# A nanobody against inositol-phosphate phosphatase: what the site rewards

An arginine on a surface helix is the most distinctive feature of this site. It is positively charged and sits among small and greasy neighbours, so in principle a binder can meet it with an acid, a hydrogen bond or both. The target is an inositol-phosphate phosphatase from Euteleostomi, and the binder is a nanobody of 117 residues. Structures and outcomes alike are computed: each result below is a predicted shift in binding, and none has been measured.

Target sequence: MDMVQLEEEGIGYRDLSKALVLTEIGPKRDPATLKLFLSNMERLLHAKAHGVRVIGSSTLALCHLASGAADAYYQFGLHCWDLAAATVIIREAGGIVMDTSGGPLDLMSCRVVAAGTREMATLIARALQTINYGRDDEK

Starting nanobody: QVQLVESGGGLVQPGGSLRLSCAASRSTLDFFAMGWYRQAPGKERESVASHVIGTPSDYADSVKGRFTISRDNAKNTVYLQMNSLKPEDTAVYYCTTLLYGSGRASWGQGTQVTVSS

A model of the two together, with the target as the first chain:
């Protein structure tokens, strides 16, 4: 098996490998925002995600990720208190939390990616288009 | 709602150090998360450091290894230790906190840091 010999391929060339990805619909429902939400689901499926699932509860979705029942989570339009809670849940389970840009956690950004590994979180972040909900430290 | 007051800013030479403090007005509250942000003239506000209790701290790449966020629970104070300061660190620095159960973040008025020879 050549999987142990991935030095030249890196994570930049890997697809989502049938990952189950969880997300939640944000509070903005205007047509442009919904189009971006649906486009993100399509982008992940095109990258070979097994599925993109909306449970209707971010807390339950994060618990599924923490237990290993899902592989990744992303959300736009969550406030800093939800982002902080997600960080505790996922990091205590040994997972990764980052900004959707692929950069370090930004508590006020209203966006998040979480996964069981940094590779998966990075792949998710690269696939996503940003949905702009503003920031909690503005207005 | 908690009032936050940042302090410890000032003028410092390149290579110097400063420690910023962020004091909360209510001493009986537990911080759930805390952060330091900065804004330089003509630039957008950027996250410098953040910490969610019980997890490792996060740092902007530009300050990693030079800045450290910490807190003193007994004093309800958050700190930012800034070492090896550079002119590009010049900015107004803001502290934010999130308390358990509050549903709102708090932030202060900021403290000026100027790194210049």
């Amino acid at each position: 098996m050549d999987m142990v010999q991935l030095e030249e391929e890196g994570i930049g060339y890997r697809d989502l490998s049938k990952a189950l990805v969880l997300t939640e619909i944000g509070p903005k429902r205007d047509p442009a925002t919904l189009k971006l939400f649906l486009s993100n689901m399509e982008r992940l499926l095109h990258a070979k995600a097994h599925g993109v699932r909306v449970i209707g509860s971010s807390t339950l979705a994060l618990c599924h990720l923490a237990s290993g029942a899902a592989d990744a989570y992303y959300q736009f339009g969550l406030h800093c208190w939800d982002l902080a809670a997600a960080t505790v849940i996922i990091r205590e389970a040994g997972g990764i939390v980052m900004d959707t840009s692929g950069g370090p956690l930004d508590l006020m950004s209203c966006r998040v990616v979480a996964a069981g590994t940094r590779e998966m979180a990075t792949l998710i972040a690269r696939a996503l288009q940003t949905i702009n909900y503003g920031r909690d430290d503005e207005k | 709602q908690v009032q936050l007051v940042e302090s410890g800013g000032g003028l410092v030479q390149p290579g110097g150090s400063l420690r910023l403090s962020c004091a909360a007005s209510r001493s009986t509250l537990d911080f759930f998360a805390m952060g330091w942000y900065r804004q330089a003239p003509g630039k957008e506000r950027e996250s410098v450091a953040s910490h969610v209790i019980g997890t490792p701290s996060d740092y902007a790449d530009s300050v990693k290894g030079r800045f450290t966020i910490s807190r003193d629970n007994a004093k309800n104070t958050v700190y930012l230790q800034m070492n090896s300061l550079k002119p590009e660190d010049t900015a107004v620095y803001y502290c934010t906190t999130l308390l358990y159960g509050s549903g709102r973040a708090s932030w202060g008025q900021g403290t000026q840091v100027t790194v210049s020879s």

Numbering runs sequentially along each chain, so nanobody positions may differ from antibody schemes. The arginine is target Arg91. Its helix also carries Cys80, Trp81, Ala84, Ala85, Thr87 and Val88. Beside it runs a loop, Pro104 to Met108, and further acids lie at Asp136 and Asp137. The starting nanobody is the first baseline; any design with better predicted binding replaces it.

## 1. M34F/D58E

The first mutation is in the binder's CDR1, the second in its CDR2. Met34 only grazes target Leu107. Asp58 forms a salt bridge with target Arg91 and packs against Leu105.

Relative to the baseline, M34F/D58E is predicted to bind much worse, so the baseline stays. The model gives no trustworthy placement for either new residue. Glutamate keeps the negative charge but is longer, which may not suit the space beside Arg91; the larger Phe34 could equally be at fault.

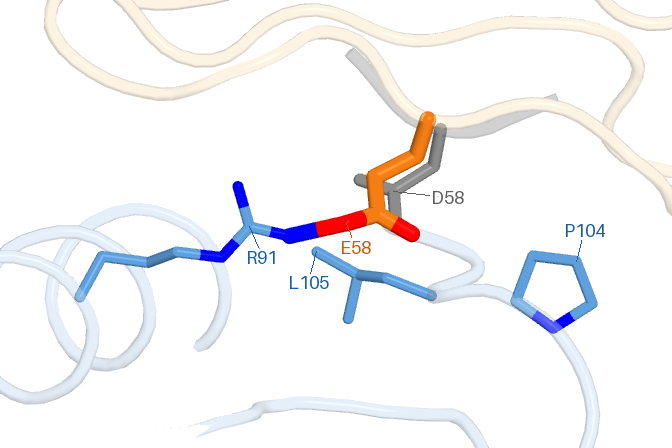
D58E beside target residues Arg91, Pro104 and Leu105, with the old side chain in gray, the new one in orange and the target in blue. Throughout, dashed lines are the polar contacts of just the one model drawn; the text follows the consensus of the predictions, so the two can differ.

## 2. F32P

Phe32, in CDR1, lays its aromatic ring against target Ala84, Ala85 and Val88.

The F32P variant is scored against the baseline, and its predicted binding is judged far worse. The baseline is unchanged. No reliable pose emerges for Pro32. Proline is smaller and has no aromatic ring, so it probably cannot cover the same greasy patch.

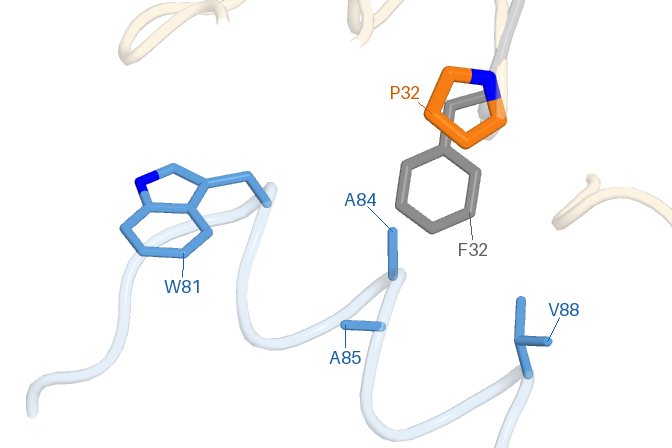
F32P near target residues Trp81, Ala84, Ala85 and Val88.

## 3. Y59W

Tyr59 follows Asp58 in CDR2 and makes only a passing contact with target Pro104.

Y59W on the binder: predicted binding up vs. the baseline. This design becomes the new baseline. Trp59 itself still only skims Pro104. The gains are next door: the Ser50 side chain now hydrogen-bonds to the backbone of Leu107, while Asp58 packs on Pro104 and its side chain hydrogen-bonds to the backbone of Leu105. The bulkier aromatic may help steady these neighbours, though that is an indirect reading.

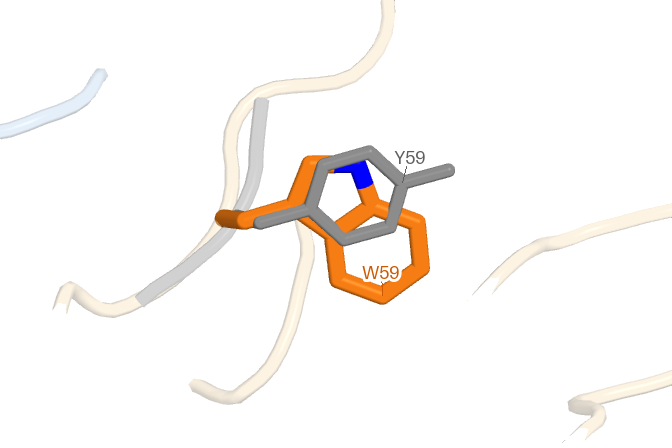
Y59W on the binder, with no target residue close enough to be drawn.

## 4. Y100F/G103R

Both mutations are in CDR3. Neither Tyr100 nor Gly103 has a steady contact with the target.

Relative to the baseline, Y100F/G103R is predicted to bind better, and it is carried forward. Phe100 still has no steady contact, but Arg103 now packs on target Trp81. A long side chain can reach where glycine, with none, cannot. That makes Arg103 the likelier contributor, but the pair is not separated here.

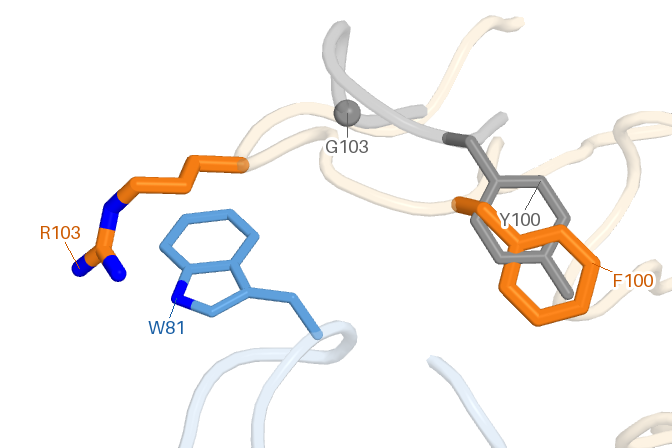
Y100F and G103R, with target residue Trp81.

## 5. A33V/A105H

Ala33, in CDR1, packs on target Leu107. Ala105, in CDR3, packs on Met108.

The A33V/A105H variant is scored against the baseline, and its predicted binding is judged far worse. The previous baseline holds. Val33 keeps its contact, and His105 even adds some: it packs on Cys80, Met108 and Asp136, and its side chain hydrogen-bonds to the backbone of Asp136. Elsewhere, Arg45 and Ser50 lose hydrogen bonds to the backbones of Asp137 and Leu107, and Thr96 no longer packs on Met108. The added bulk may disturb these neighbours, but which mutation does so is unclear.

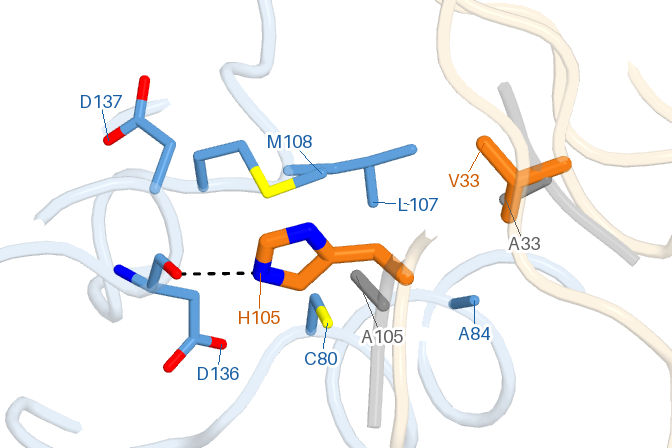
A33V and A105H among target residues Cys80, Ala84, Leu107, Met108, Asp136 and Asp137.

## 6. R103Y

Arg103, which entered the baseline in design 4, packs on target Trp81.

R103Y on the binder: predicted binding down vs. the baseline, which therefore keeps its arginine. Tyr103 packs on Trp81 as well, so the contacts do not explain the drop. The loss of a positive charge is one possible cause.

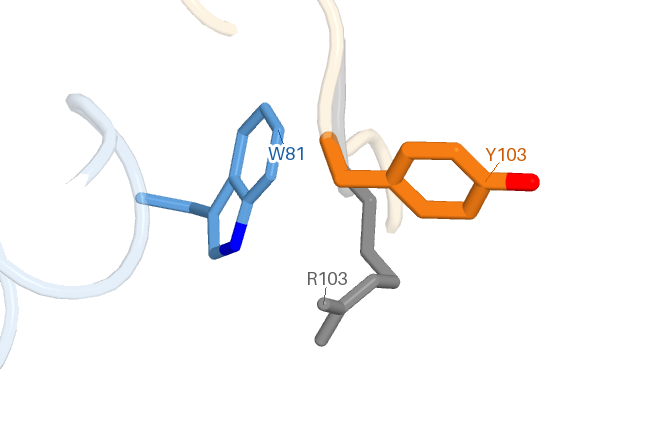
R103Y against target residue Trp81.

## 7. D58V/R104L

Asp58 now does more than it did at the start: besides its salt bridge with target Arg91, it packs on Pro104 and Leu105 and hydrogen-bonds to the backbone of Leu105. Arg104, in CDR3, merely brushes Trp81.

Relative to the baseline, D58V/R104L is predicted to bind much worse and is dropped. Neither new residue has a pose that can be relied on. Valine has no charge to pair with Arg91, which is a likely part of the loss, though R104L may contribute.

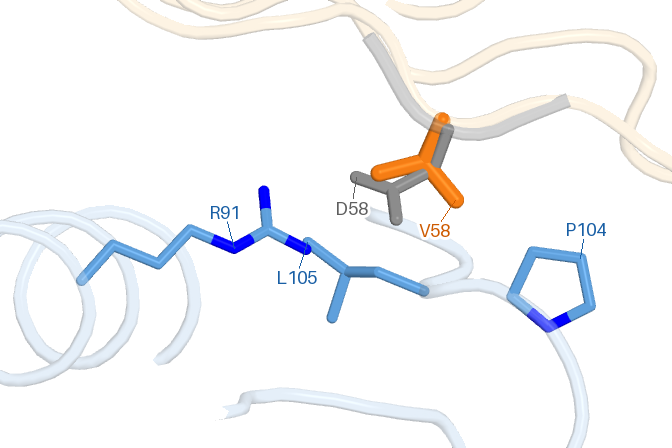
D58V laid onto the earlier design's pose, with target residues Arg91, Pro104 and Leu105.

## 8. F32G/S50R

Phe32 covers target Ala84, Ala85 and Val88. Ser50, in CDR2, packs on Leu107 and hydrogen-bonds to its backbone.

The F32G/S50R variant is scored against the baseline, and its predicted binding is judged far worse. The baseline remains in place. The modelled position of both residues is too uncertain to interpret. Glycine offers no side chain to cover the helix, and arginine is far larger than serine; either change could be responsible.

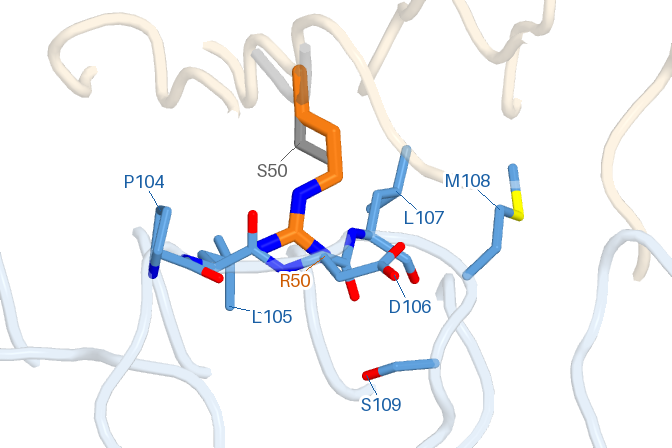
S50R laid onto the earlier design's pose, with target residues Pro104 to Ser109.

## 9. I53F/P56S

Both positions are in CDR2. Ile53 lightly touches target Val88, and Pro56 makes a hydrogen bond to Arg91 through its own backbone.

I53F/P56S on the binder: predicted binding far down vs. the baseline, which stands. Ser56 keeps the backbone hydrogen bond, Phe53 has no lasting contact, and Ser47 stops packing on Asp106. These losses look small beside the size of the drop. Serine is more flexible than proline, which may loosen the loop, but the pair leaves this open.

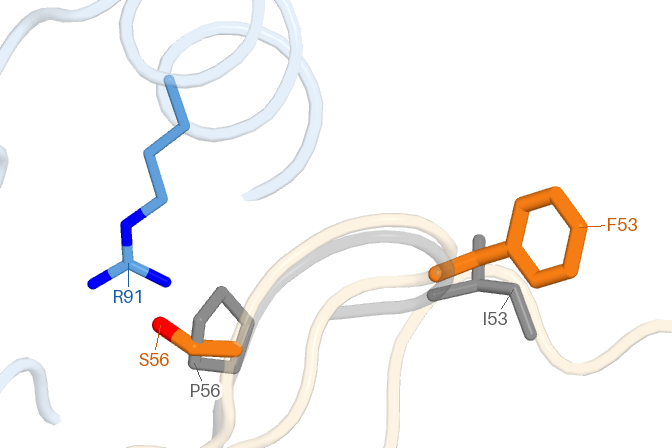
I53F and P56S, with target residue Arg91.

## 10. S50T

Ser50 is tested alone this time. It packs on target Leu107 and hydrogen-bonds to that residue's backbone.

Relative to the baseline, S50T is predicted to bind much worse, and the serine is retained. On paper Thr50 does more, packing on Leu105 and Leu107 and hydrogen-bonding to the backbone of both. The contacts therefore do not account for the result; threonine's extra methyl may be one group too many in a tight spot.

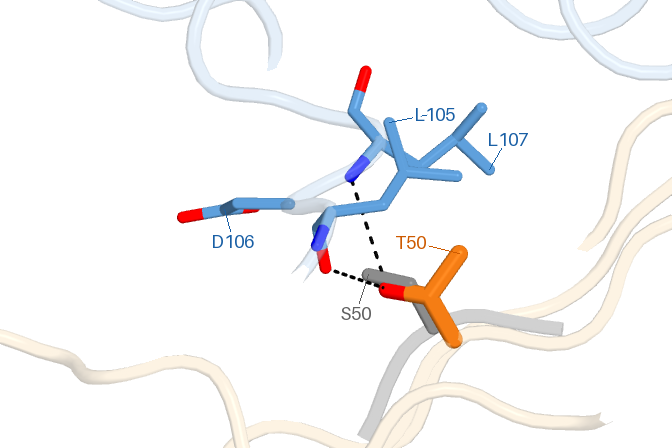
S50T beside target residues Leu105, Asp106 and Leu107.

## 11. L98E/S102T

Leu98, in CDR3, packs on target Cys80 and Trp81. Ser102 sits close to Trp81 without really engaging it.

The L98E/S102T variant is scored against the baseline, and its predicted binding is judged far worse. It is not adopted. Glu98 keeps Trp81 but loses Cys80, Thr102 changes nothing visible, and Tyr37 loses its hydrogen bonds to Asp106 and to the backbone of Met108. A charged group is probably a poor replacement for a greasy one here.

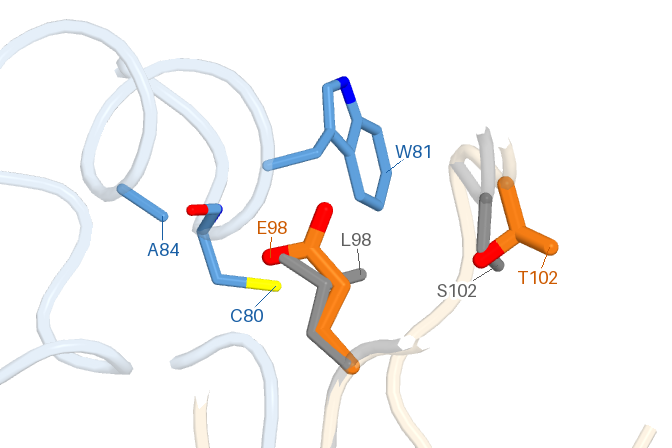
L98E and S102T near target residues Cys80, Trp81 and Ala84.

## 12. A105P

Ala105 returns as a single mutation. It packs on target Met108.

A105P on the binder: predicted binding up vs. the baseline, and the proline is carried forward. Pro105 packs on both Cys80 and Met108. Its larger nonpolar surface probably covers more of this patch than alanine's methyl.

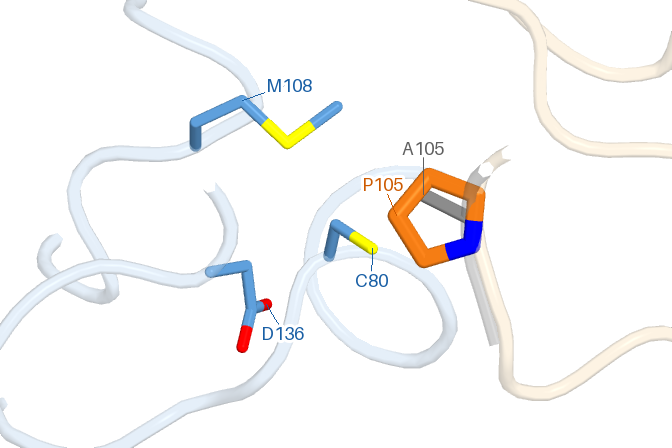
A105P with target residues Cys80, Met108 and Asp136.

## 13. T55S/L98S

Thr55, in CDR2, packs on target Arg91 and hydrogen-bonds to it. Leu98 packs on Cys80 and Trp81.

Relative to the baseline, T55S/L98S is predicted to bind much worse, leaving the baseline as it was. Neither serine can be placed with confidence. Serine is smaller than either original and more polar than leucine, so lost packing is a reasonable suspicion at both positions.

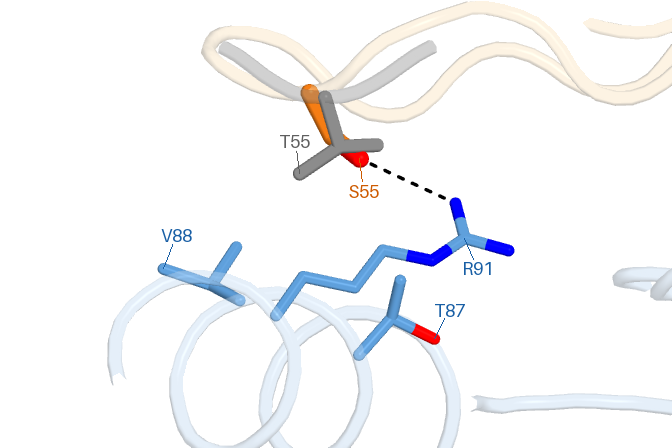
T55S near target residues Thr87, Val88 and Arg91.

## 14. T55R

The same threonine, with its packing and hydrogen bond to target Arg91, is now changed alone.

The T55R variant is scored against the baseline, and its predicted binding is judged far worse. Thr55 stays. The model cannot settle on a dependable pose. Arg55 would put a second positive charge close to Arg91, and like charges repel.

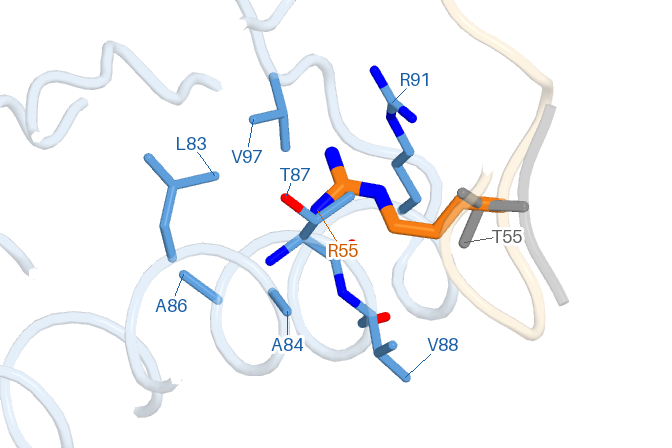
T55R laid onto the earlier design's pose, with target residues including Thr87, Val88 and Arg91.

## 15. F32L/L98R

Phe32 packs on target Ala84, Ala85 and Val88, and Leu98 on Cys80 and Trp81. Both greasy contacts change at once.

F32L/L98R on the binder: predicted binding far down vs. the baseline, which is kept. Neither replacement has a credible position. Leucine stays greasy but loses the aromatic ring, and arginine brings charge to a nonpolar contact; the two effects cannot be told apart.

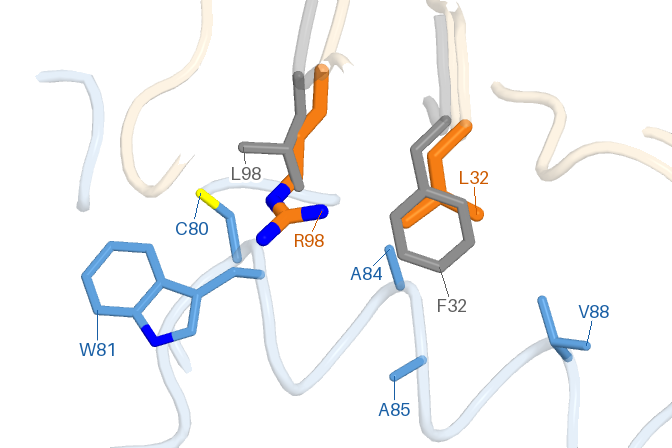
F32L and L98R near target residues Cys80, Trp81, Ala84, Ala85 and Val88.

## 16. F32R/T55A

Phe32 has the same three helix contacts as before, and Thr55 still packs on and hydrogen-bonds to target Arg91.

Relative to the baseline, F32R/T55A is predicted to bind much worse, so neither mutation is kept. Arg32 packs only on Ala84, Ala55 just skims Thr87 and Arg91, and Ala33 loses Leu107. Arg45 gains a salt bridge with Asp137, which evidently does not compensate in the prediction. Alanine cannot make threonine's side-chain hydrogen bond, but F32R may matter as much.

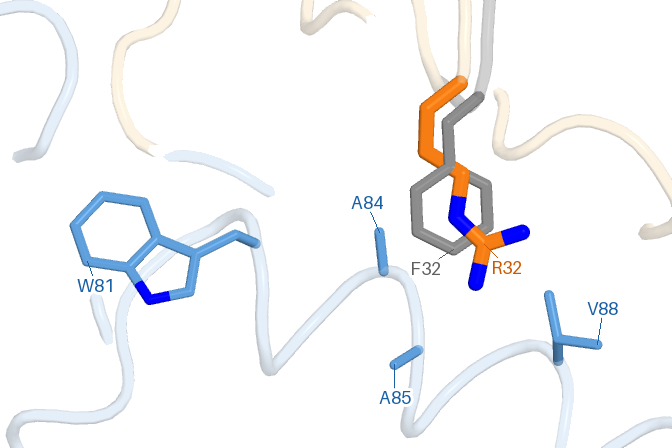
F32R near target residues Trp81, Ala84, Ala85 and Val88.

## 17. A33Y

Ala33 packs on target Leu107, which Ser50 also contacts.

The A33Y variant is scored against the baseline, and its predicted binding is judged worse. The baseline keeps its alanine. Tyr33 still packs on Leu107, but Ser50 loses both its packing there and its hydrogen bond to the Leu107 backbone. The much larger side chain probably crowds Ser50 out.

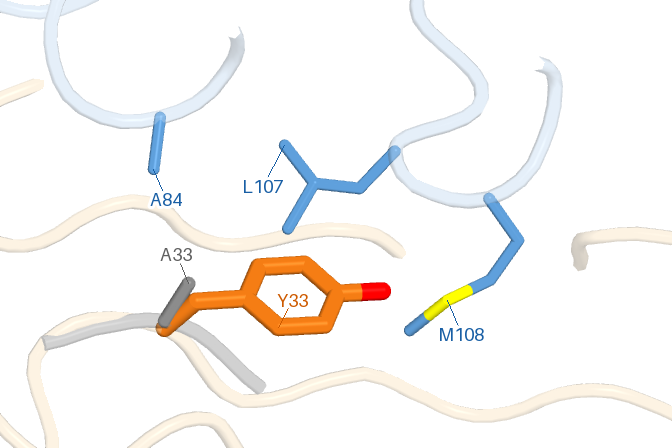
A33Y beside target residues Ala84, Leu107 and Met108.

## The best design

The last baseline is the overall best: the starting nanobody with Y59W, Y100F, G103R and A105P. Its predicted binding is far better than that of the start, and its interface is confidently modelled.

Final nanobody: QVQLVESGGGLVQPGGSLRLSCAASRSTLDFFAMGWYRQAPGKERESVASHVIGTPSDWADSVKGRFTISRDNAKNTVYLQMNSLKPEDTAVYYCTTLLFGSRRPSWGQGTQVTVSS

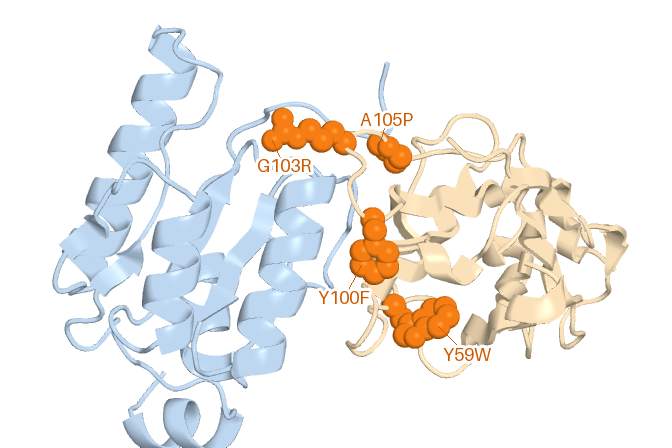
The whole final complex, with the target in pale blue, the binder in pale orange and the side chains that differ from the start as orange spheres.

## What this target wants from a binder

Around target Arg91, the predictions favor an aspartate at 58 and a threonine at 55. Glutamate and valine at 58 both score badly, though each was tested with a partner. At 55, arginine is predicted to be far worse on its own, while serine and alanine were tried only in pairs, which also do badly. Proline at 56 looks worth keeping, on the evidence of one paired design.

Against the helix, they favor greasy side chains: phenylalanine at 32 and leucine at 98. Proline at 32 scores far worse alone; the other replacements at 32, and all those at 98, come in pairs, so their individual costs are uncertain. Polar or charged groups are best avoided at both.

Near Leu107, small is favored: serine at 50, where even threonine is predicted to be far worse, and alanine at 33, where tyrosine is predicted to be worse. At the edges, tryptophan at 59 and proline at 105 each improve the prediction alone. Arginine at 103 is favored over tyrosine, but its advantage over glycine was seen only alongside Y100F.

The broader lesson is that added contacts do not guarantee a better prediction: S50T and A33V/A105H both gain some and still fall far behind.